# An antibody Fv against a KTSC domain-containing protein

The site on this KTSC domain-containing protein posed a problem of mixed chemistry. Aromatic and aliphatic side chains on its helices lay beside a loop carrying both positive and negative charges, followed by a strand with backbone groups available for pairing. A binder had to cover the greasy surface without stranding the charges next door.

Target sequence: MNRQTVNSSNIVSIGYNPINRILEIEFKNGVYQYNGISSEIYEKLMNSPSKGKFFYSFIRDKYITKKIV

Starting Fv: VH: QVHLVQSGSELKKPGASVKVSCKASGYTIKDYDVKWVRQAPGQGLEWMGWIYEGEDLIAYAQGFTGRFVFSLDTSVDTAFLEISSLKTEDTGIYYCATTLGDYDEETGIYVHIRSVWGRGTLVTVSS VL: QSVLTQPPSASGTPGQSVNISCSGSSSNIGLFGVYWYQQLPGTAPKLLIYRNNERPSGVPDRFSGSKSDTSASLAISGLRSEDEADYYCATLSLKELHALFGGGTKLTVL

Predicted complex (target, then binder):
């Protein structure tokens, strides 16, 4: 999955596949996939002033999660 | 096995401060956020906010952005709520809570289905 | 502001079914879904339903949830006296960067 680098103290890069609704996030210590993320939530994440706060508020522990690295 | 152990009841006067503790047992507190919830007597639940280990990973609900301070001491797996300049309307039960993920090593999948709450700390502010 | 509205009370008799409603908006329930908590007298809240209709381990299947774009419902079938409790819906708020609770519904089992 292609990811774009973001400006965050905790998140390195973010990618999204709207067909299968998988959000992929690279953290400093691993890469994780979140299943069932709507395009609207992805857009709000990418437009948020703090992607770290958005992630912990709305994504962490809210979706089926797979660690891939 | 996993639980959050909160400090005992507090009786305080207006203008004093209180520090409520929430000790994680059976997991490492820095790996999960800690949420704080207030319940005034006879009232419903209010989310106060959350804290997670890391720079600027803290949020306070509207109405809790002043006198309320969350902190963590990861060396002893304990979260804290400090309330300064106590008012009588601060009287209530203060809960800490988290949501734990169940990790399946065979599939690499996290299933996040376990919500854990402390028993609550009663803070009474009375002159 | 985003306020989740619940009826202040509900009632039923043992063996019947009851529904507890929760009114919100497309920007909270529609976007993030709904969670339900049970609070038995004198105890901490317990998660009953997450992601609209999923149950944590140990929650019996007589508790179920549903939602539309702006509202949600908790259904309790086979009502028992031990179900007498306060029930709260919850969702997430973009503005607040955390969860929001409904006002709660006191369920009485007659």
């Amino acid at each position: 999955m292609n990811r774009q680098t973001v400006n965050s103290s905790n998140i390195v890069s973010i990618g999204y596949n709207p067909i299968n609704r998988i959000l992929e996030i690279e953290f400093k210590n691993g890469v994780y996939q979140y299943n069932g993320i709507s395009s609207e939530i992805y857009e709000k994440l990418m437009n948020s002033p703090s992607k770290g706060k958005f992630f912990y508020s709305f994504i962490r522990d809210k979706y089926i999660t797979k660690k891939i690295v | 096995q996993v639980h959050l152990v909160q400090s005992g009841s507090e009786l305080k006067k207006p203008g004093a401060s209180v520090k409520v503790s929430c000790k994680a047992s059976g997991y490492t507190i820095k790996d999960y956020d800690v949420k704080w919830v207030r319940q005034a007597p006879g009232q419903g639940l209010e989310w106060m906010g959350w804290i997670y280990e890391g720079e600027d990973l803290i949020a306070y609900a509207q109405g809790f952005t002043g006198r309320f301070v969350f902190s963590l001491d990861t060396s002893v797996d304990t979260a804290f709520l400090e309330i300064s300049s106590l008012k009588t309307e601060d009287t209530g039960i203060y809960y800490c809570a988290t949501t734990l993920g169940d990790y399946d090593e065979e599939t690499g999948i996290y299933v996040h289905i376990r919500s854990v709450w402390g028993r609550g700390t009663l803070v009474t502010v009375s002159s | 502001q985003s306020v989740l509205t619940q009826p202040p009370s509900a009632s039923g008799t043992p063996g019947q079914s009851v529904n507890i409603s929760c009114s919100g908006s497309s920007s909270n329930i529609g976007l993030f879904g709904v969670y339900w908590y049970q609070q038995l007298p004198g105890t901490a809240p317990k998660l009953l339903i997450y992601r609209n209709n999923e149950r944590p381990s140990g929650v019996p299947d007589r508790f179920s949830g549903s939602k539309s774009d702006t509202s949600a419902s908790l259904a309790i079938s086979g009502l028992r006296s031990e179900d007498e409790a306060d029930y709260y819906c919850a969702t997430l708020s973009l503005k607040e960067l955390h969860a929001l609770f409904g006002g709660g519904t006191k369920l009485t089992v007659l």

The structures and binding outcomes were all computed, and nothing was measured. Numbering runs sequentially along each chain. Antibody residues are marked VH or VL, and unmarked residues belong to the target.

At the start, VL covered Ile41, Phe54 and Phe58, while VH CDR2 lay against Lys53, Tyr56 and Ser57. VH CDR3 passed Asp61 in the loop and paired with the backbone of Thr65 and Lys67. Each trial was built on the best design so far.

## The light chain at the helices

Trial 1 changed VL leucine 94, which packed against Lys44, Phe54 and Phe58, to proline. The predicted verdict was detrimental. The proline only grazed Phe58, and new VH contacts with Arg60 and Asp61 did not compensate. Its short ring probably could not fill the hydrophobic space that leucine had reached.

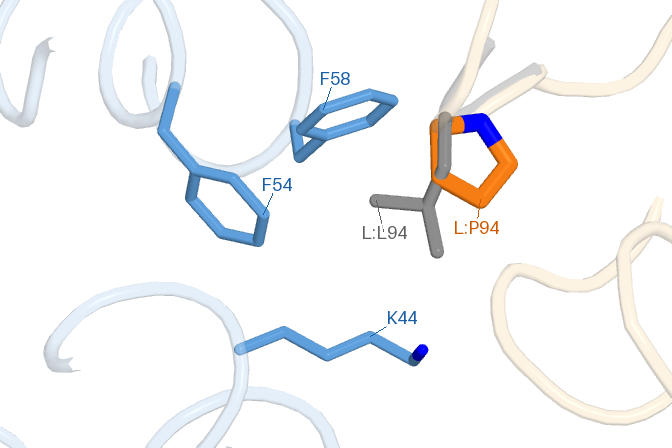
VL leucine 94 to proline near Lys44, Phe54 and Phe58, with the old side chain gray, the new one orange and target residues blue. These views use one predicted model apiece and draw its polar contacts as dashes; a bond that most other predictions lack is treated as absent in the text.

Trial 2 changed VL phenylalanine 32, which rested on Ile41 and Phe58, to tryptophan. The variant probably bound worse, by the prediction. The indole kept both contacts and added Phe54, but VL Leu94 lost Lys44. The larger ring may have crowded its neighbors.

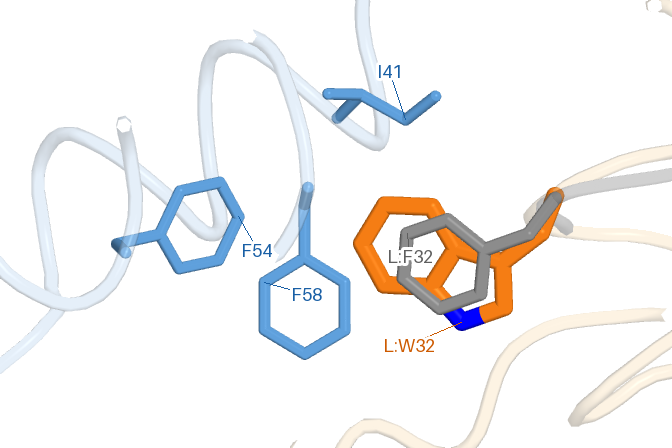
VL phenylalanine 32 to tryptophan, with Ile41, Phe54 and Phe58.

## The charged loop and its flanking helix

Trial 3 combined VH aspartate 33 to glutamate, VH threonine 99 to valine, VH histidine 112 to lysine and VL leucine 92 to aspartate. The old VH residues all lay near Asp61, the first as a like charge and the other two packed against it. VL Leu92 touched Phe58 and Lys62. Against the starting design, the predicted advantage went to the variant by a wide margin, and all four changes were carried forward.

VH Glu33 reached Tyr56 and formed a salt bridge with Arg60, though it remained near Asp61. VL Asp92 kept its packing and formed a salt bridge with Lys62. VH Val99 still touched Asp61, whereas VH Lys112 had no steady contact. Better charge pairing was a plausible reason, but this trial could not apportion the credit.

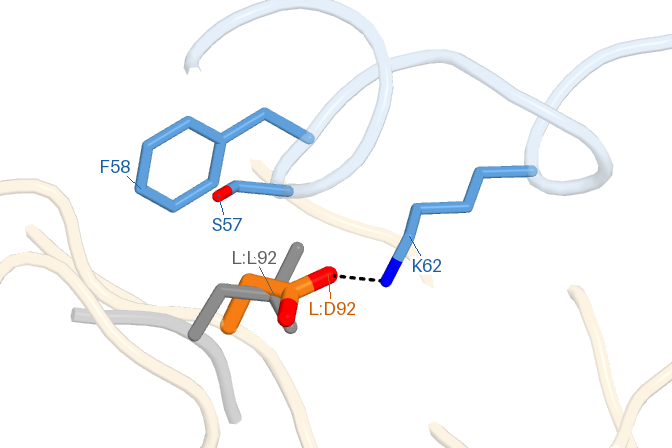
VL leucine 92 to aspartate, with Ser57, Phe58 and Lys62.

Trial 4 combined VH tyrosine 52 to arginine, VH leucine 57 to isoleucine, VL tyrosine 35 to phenylalanine and VL leucine 97 to glycine. Both VH residues had packed on Tyr56, with VH Tyr52 also hydrogen bonding to it. VL Tyr35 had brushed Asp61 and Lys62, and VL Leu97 had brushed Phe58. According to the prediction, the variant bound far worse than the best design so far.

The Fv took a different pose, with VH Arg52 at Ile22 and Asn35, VH Ile57 at Asn35 and Lys66, and neither new VL residue in steady contact. Disturbing the cover over Tyr56 may have unseated it, although no single change could be blamed.

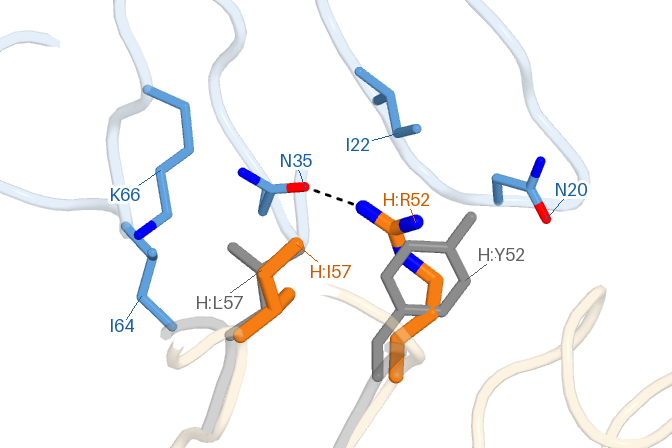
VH tyrosine 52 to arginine and VH leucine 57 to isoleucine, with the old binder laid onto the new pose near Ile22, Asn35 and Lys66.

Trial 5 changed VH glycine 101, in marginal contact with Asp61, to serine. Predicted affinity was higher than that of the best design so far, and the change was kept. The serine formed a hydrogen bond with Asp61, while VH Tyr32 lost its packing on Arg60. A small hydroxyl likely gave the carboxylate a partner without demanding much room.

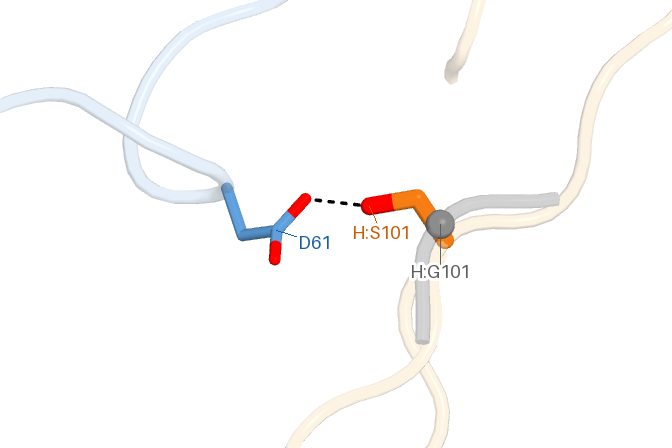
VH glycine 101 to serine, beside Asp61.

## Heavy-chain CDR1 and the contacts with Tyr56

Trial 6 changed VH valine 34, which had no lasting target contact, to methionine. The modelled interaction was essentially undisturbed, and the valine stayed. Methionine made no steady contact either, which probably explained the indifference, although VH Tyr32 regained Arg60.

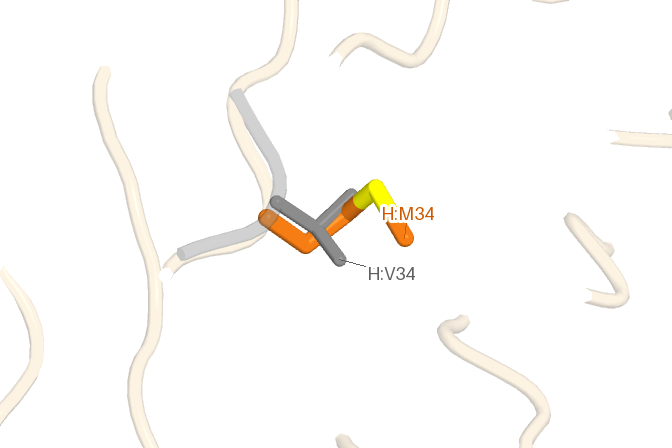
VH valine 34 to methionine, with no target residue close enough to draw.

Trial 7 made four VH changes: tryptophan 50 to tyrosine, leucine 57 to glycine, tyrosine 103 to leucine and glycine 108 to glutamate. VH Trp50 had covered Lys53, Tyr56 and Ser57 and hydrogen bonded to Ser57, while VH Leu57 packed on Tyr56. VH Tyr103 had skimmed Lys67, and VH Gly108 had paired with its backbone. The computed verdict was strongly detrimental.

VH Tyr50 kept much of the old contact and bonded to the Lys53 backbone, and VH Glu108 preserved the strand pairing. However, VH Gly57 scarcely reached Tyr56, VH Leu103 lost contact, and VH Glu33 left Tyr56 and Arg60. Thinner packing around Tyr56 was one possible cause among several.

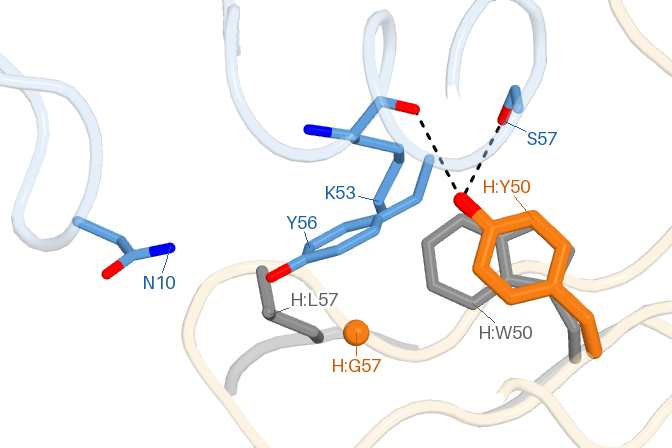
VH tryptophan 50 to tyrosine and VH leucine 57 to glycine, with Lys53, Tyr56 and Ser57.

## The light chain at the loop and Phe58

Trial 8 changed VL arginine 51, which packed on Tyr63 and hydrogen bonded to its backbone, to tyrosine. By the prediction, this variant probably bound far worse. Yet the tyrosine packed against Asp61, Lys62 and Tyr63 and bonded to the backbones of Asp61 and Tyr63. These contacts did not explain the loss, though removing a positive charge near Asp61 may have mattered.

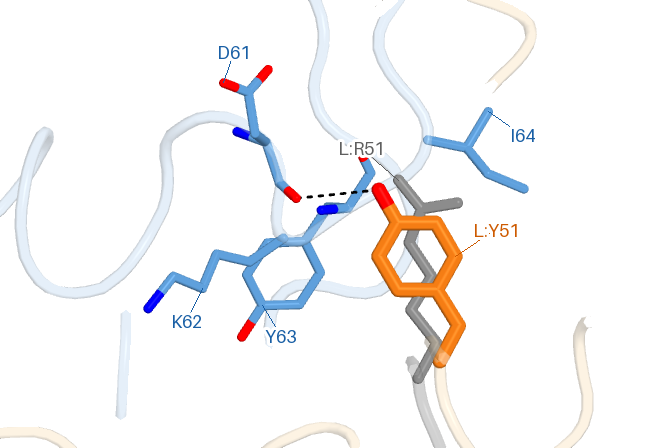
VL arginine 51 to tyrosine, with Asp61, Lys62, Tyr63 and Ile64.

Trial 9 changed VL serine 93, at the fringe of Phe58, to isoleucine. The predicted comparison heavily favored the best design so far. Isoleucine came no further into contact, while VH Trp50 lost its hydrogen bond to Ser57 and VL Leu97 gained one. The branched side chain may have shifted VL CDR3, making the damage indirect.

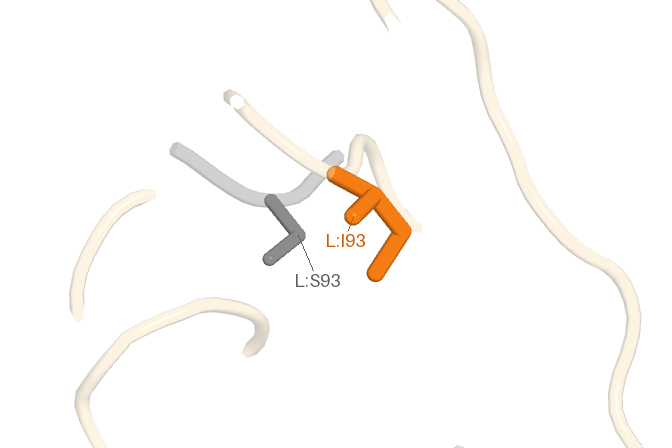
VL serine 93 to isoleucine, with no target residue near enough to be shown.

## Around Asp61, Arg60 and the aromatic patch

Trial 10 changed VH valine 99, packed against Asp61, to aspartate. The prediction had the variant binding far worse than the best design so far. The new side chain hardly touched Asp61, as one would expect if the two carboxylates repelled each other.

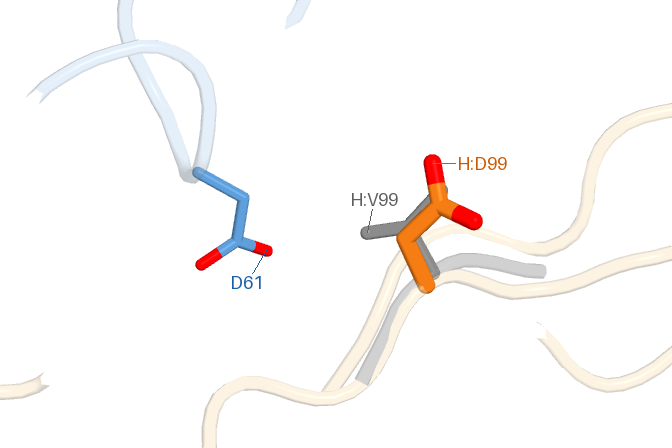
VH valine 99 to aspartate, beside Asp61.

Trial 11 changed VL phenylalanine 32, still on Ile41 and Phe58, to tyrosine. Its computed affinity seemed far lower. The complex could not be placed with confidence, so there were no reliable contacts to interpret. The hydroxyl may have found neither room nor a partner in this nonpolar patch.

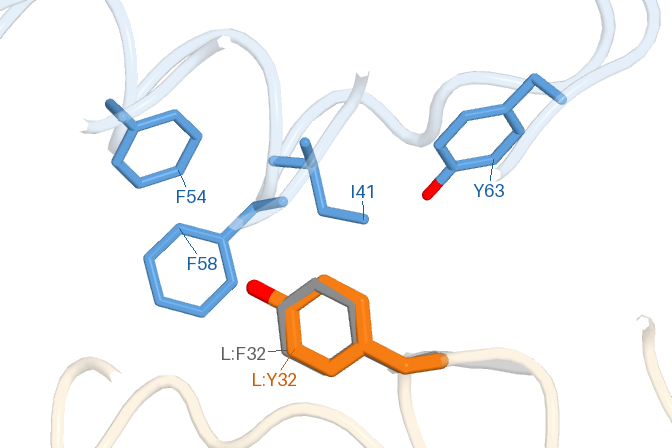
VL phenylalanine 32 to tyrosine, with Ile41, Phe54, Phe58 and Tyr63.

Trial 12 changed VH glutamate 33 to proline. The glutamate had packed on Tyr56 and paired with Arg60, while sitting close to Asp61. The predicted interaction was about as strong as before, and glutamate was retained. Proline made only glancing contact with Tyr56 and Arg60. Losing the salt bridge may have been offset by relieving repulsion from Asp61.

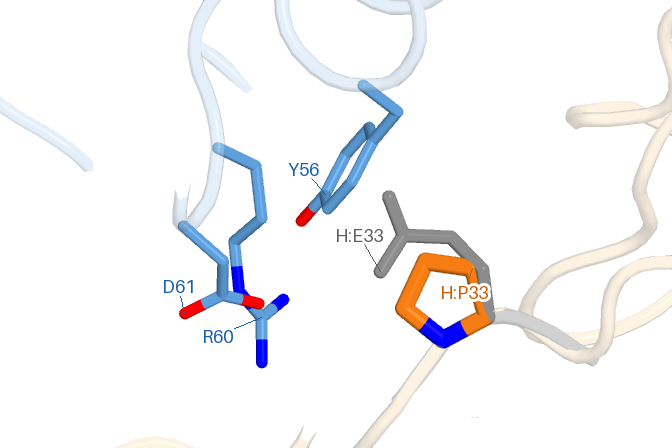
VH glutamate 33 to proline, with Tyr56, Arg60 and Asp61.

Trial 13 changed VH valine 99, against Asp61, back to threonine. The reversal was predicted to be detrimental. Threonine has nearly the same shape and still packed on Asp61, so the contacts offered no explanation. Together with the aspartate result, this suggested a preference for a nonpolar side chain, and that valine had contributed to the gain in trial 3.

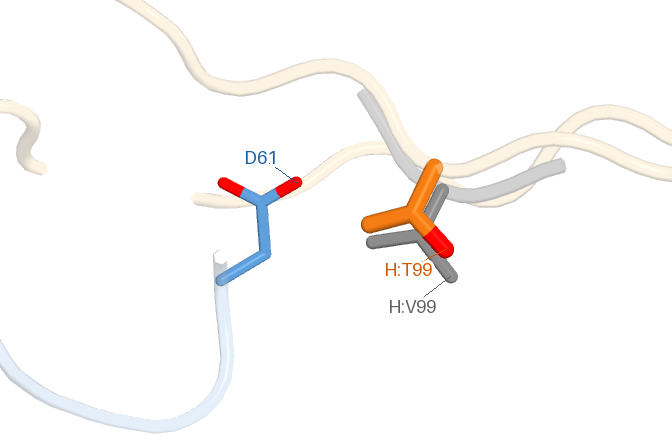
VH valine 99 to threonine, beside Asp61.

Trial 14 changed VL phenylalanine 32, which spanned Ile41 and Phe58, to leucine. As modelled, the variant probably bound much worse. Leucine held Phe58 but lost Ile41, which VL Leu31 picked up, and VH Trp50 stopped packing on Ser57. With tryptophan and tyrosine also disfavored, the patch appeared to need both the size and the nonpolar edge of a phenyl ring.

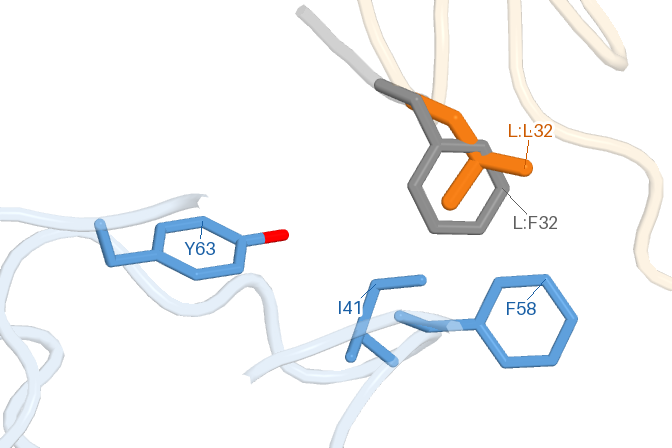
VL phenylalanine 32 to leucine, with Ile41, Phe58 and Tyr63.

Trial 15 changed VH serine 101, hydrogen bonded to Asp61, to lysine. The best design so far held a large predicted advantage, even though the lysine packed on Asp61 and formed a salt bridge with it. The cost of confining and desolvating a long charged side chain may have exceeded what the ion pair returned.

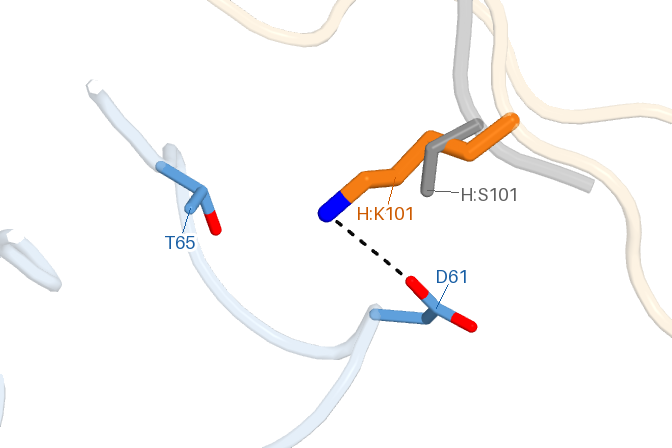
VH serine 101 to lysine, with Asp61 and Thr65.

## The strand and the edges of the site

Trial 16 changed VH isoleucine 109, which lay against Lys66, to leucine. According to the prediction, the variant bound better, and it became the best design so far. Leucine kept the Lys66 contact, and VH Val111 now packed on Ile64. Moving the branch away from the backbone may have let VH CDR3 settle more closely along the strand.

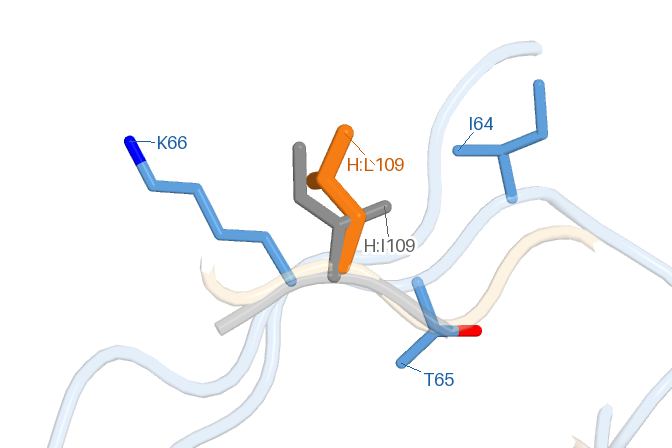
VH isoleucine 109 to leucine, with Ile64, Thr65 and Lys66.

Trial 17 changed VH isoleucine 58, whose backbone hydrogen bonded to Lys53, to valine. Predicted affinity seemed unchanged, and isoleucine stayed. The bond persisted, presumably because a main-chain contact had no need of the missing methyl group.

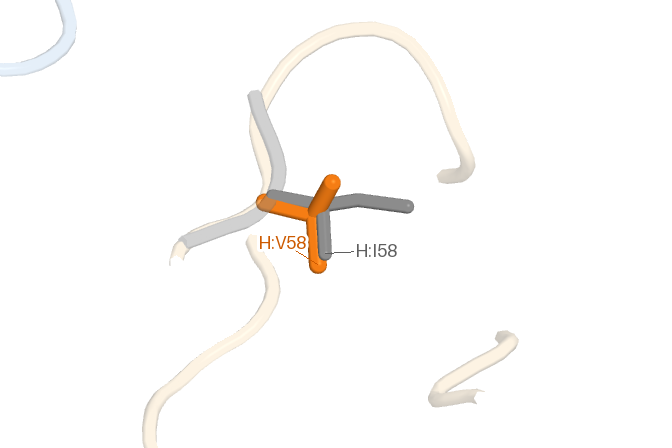
VH isoleucine 58 to valine, with no target residue within drawing range.

Trial 18 combined VH aspartate 31 to asparagine, VH leucine 57 to proline, VH leucine 109 to phenylalanine and VL phenylalanine 32 to alanine. The old residues had, respectively, made a backbone hydrogen bond to Arg60, packed on Tyr56, packed on Lys66, and covered Ile41 and Phe58. Together the changes severely undermined the modelled interaction.

VH Asn31 kept its bond, and VH Phe109 touched both Ile64 and Lys66, though VH Val111 lost Ile64. Neither VH Pro57 nor VL Ala32 held any steady contact. Uncovering two hydrophobic patches was the likeliest cause, although the changes were not separated.

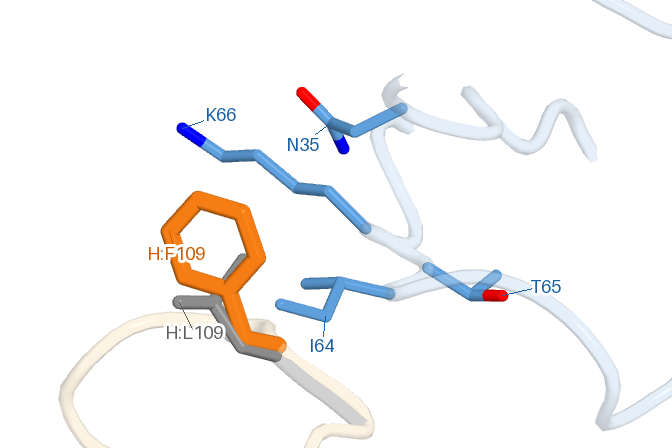
VH leucine 109 to phenylalanine, with Asn35, Ile64, Thr65 and Lys66.

## What the target wanted from a binder

The best design overall came from trial 16. It carried VH Glu33, VH Val99, VH Ser101, VH Leu109, VH Lys112 and VL Asp92, and was predicted to bind far better than the start, with a confidently modelled interface.

Final Fv: VH: QVHLVQSGSELKKPGASVKVSCKASGYTIKDYEVKWVRQAPGQGLEWMGWIYEGEDLIAYAQGFTGRFVFSLDTSVDTAFLEISSLKTEDTGIYYCATVLSDYDEETGLYVKIRSVWGRGTLVTVSS VL: QSVLTQPPSASGTPGQSVNISCSGSSSNIGLFGVYWYQQLPGTAPKLLIYRNNERPSGVPDRFSGSKSDTSASLAISGLRSEDEADYYCATDSLKELHALFGGGTKLTVL

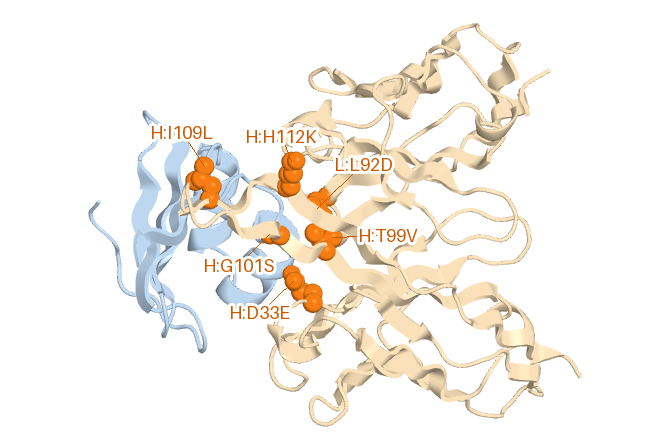
The final complex, with the target pale blue, the binder pale orange and the side chains that differ from the start as orange spheres.

On the helices, the predictions favored closely fitted hydrophobic cover: phenylalanine at VL 32 over Ile41 and Phe58, and leucine at VL 94 against Lys44 and Phe54. VH Trp50, VH Tyr52 and VH Leu57 surrounded Tyr56 and seemed worth preserving, though they were only altered in combinations.

At the loop, they favored small, neutral partners for Asp61, with nonpolar valine at VH 99 and hydrogen-bonding serine at VH 101, along with arginine at VL 51. VL Asp92 complemented Lys62 but was never tested alone, and the salt bridge from VH Glu33 appeared dispensable. Along the strand, the favored design kept the backbone pairing through VH Gly108 and VH Tyr110, with leucine at VH 109.

The predictions argued against enlarging, shrinking or hydroxylating the ring at VL 32, and against isoleucine at VL 93 or proline at VL 94. They also disfavored a charged side chain at VH 99 or VH 101, even one able to form a salt bridge.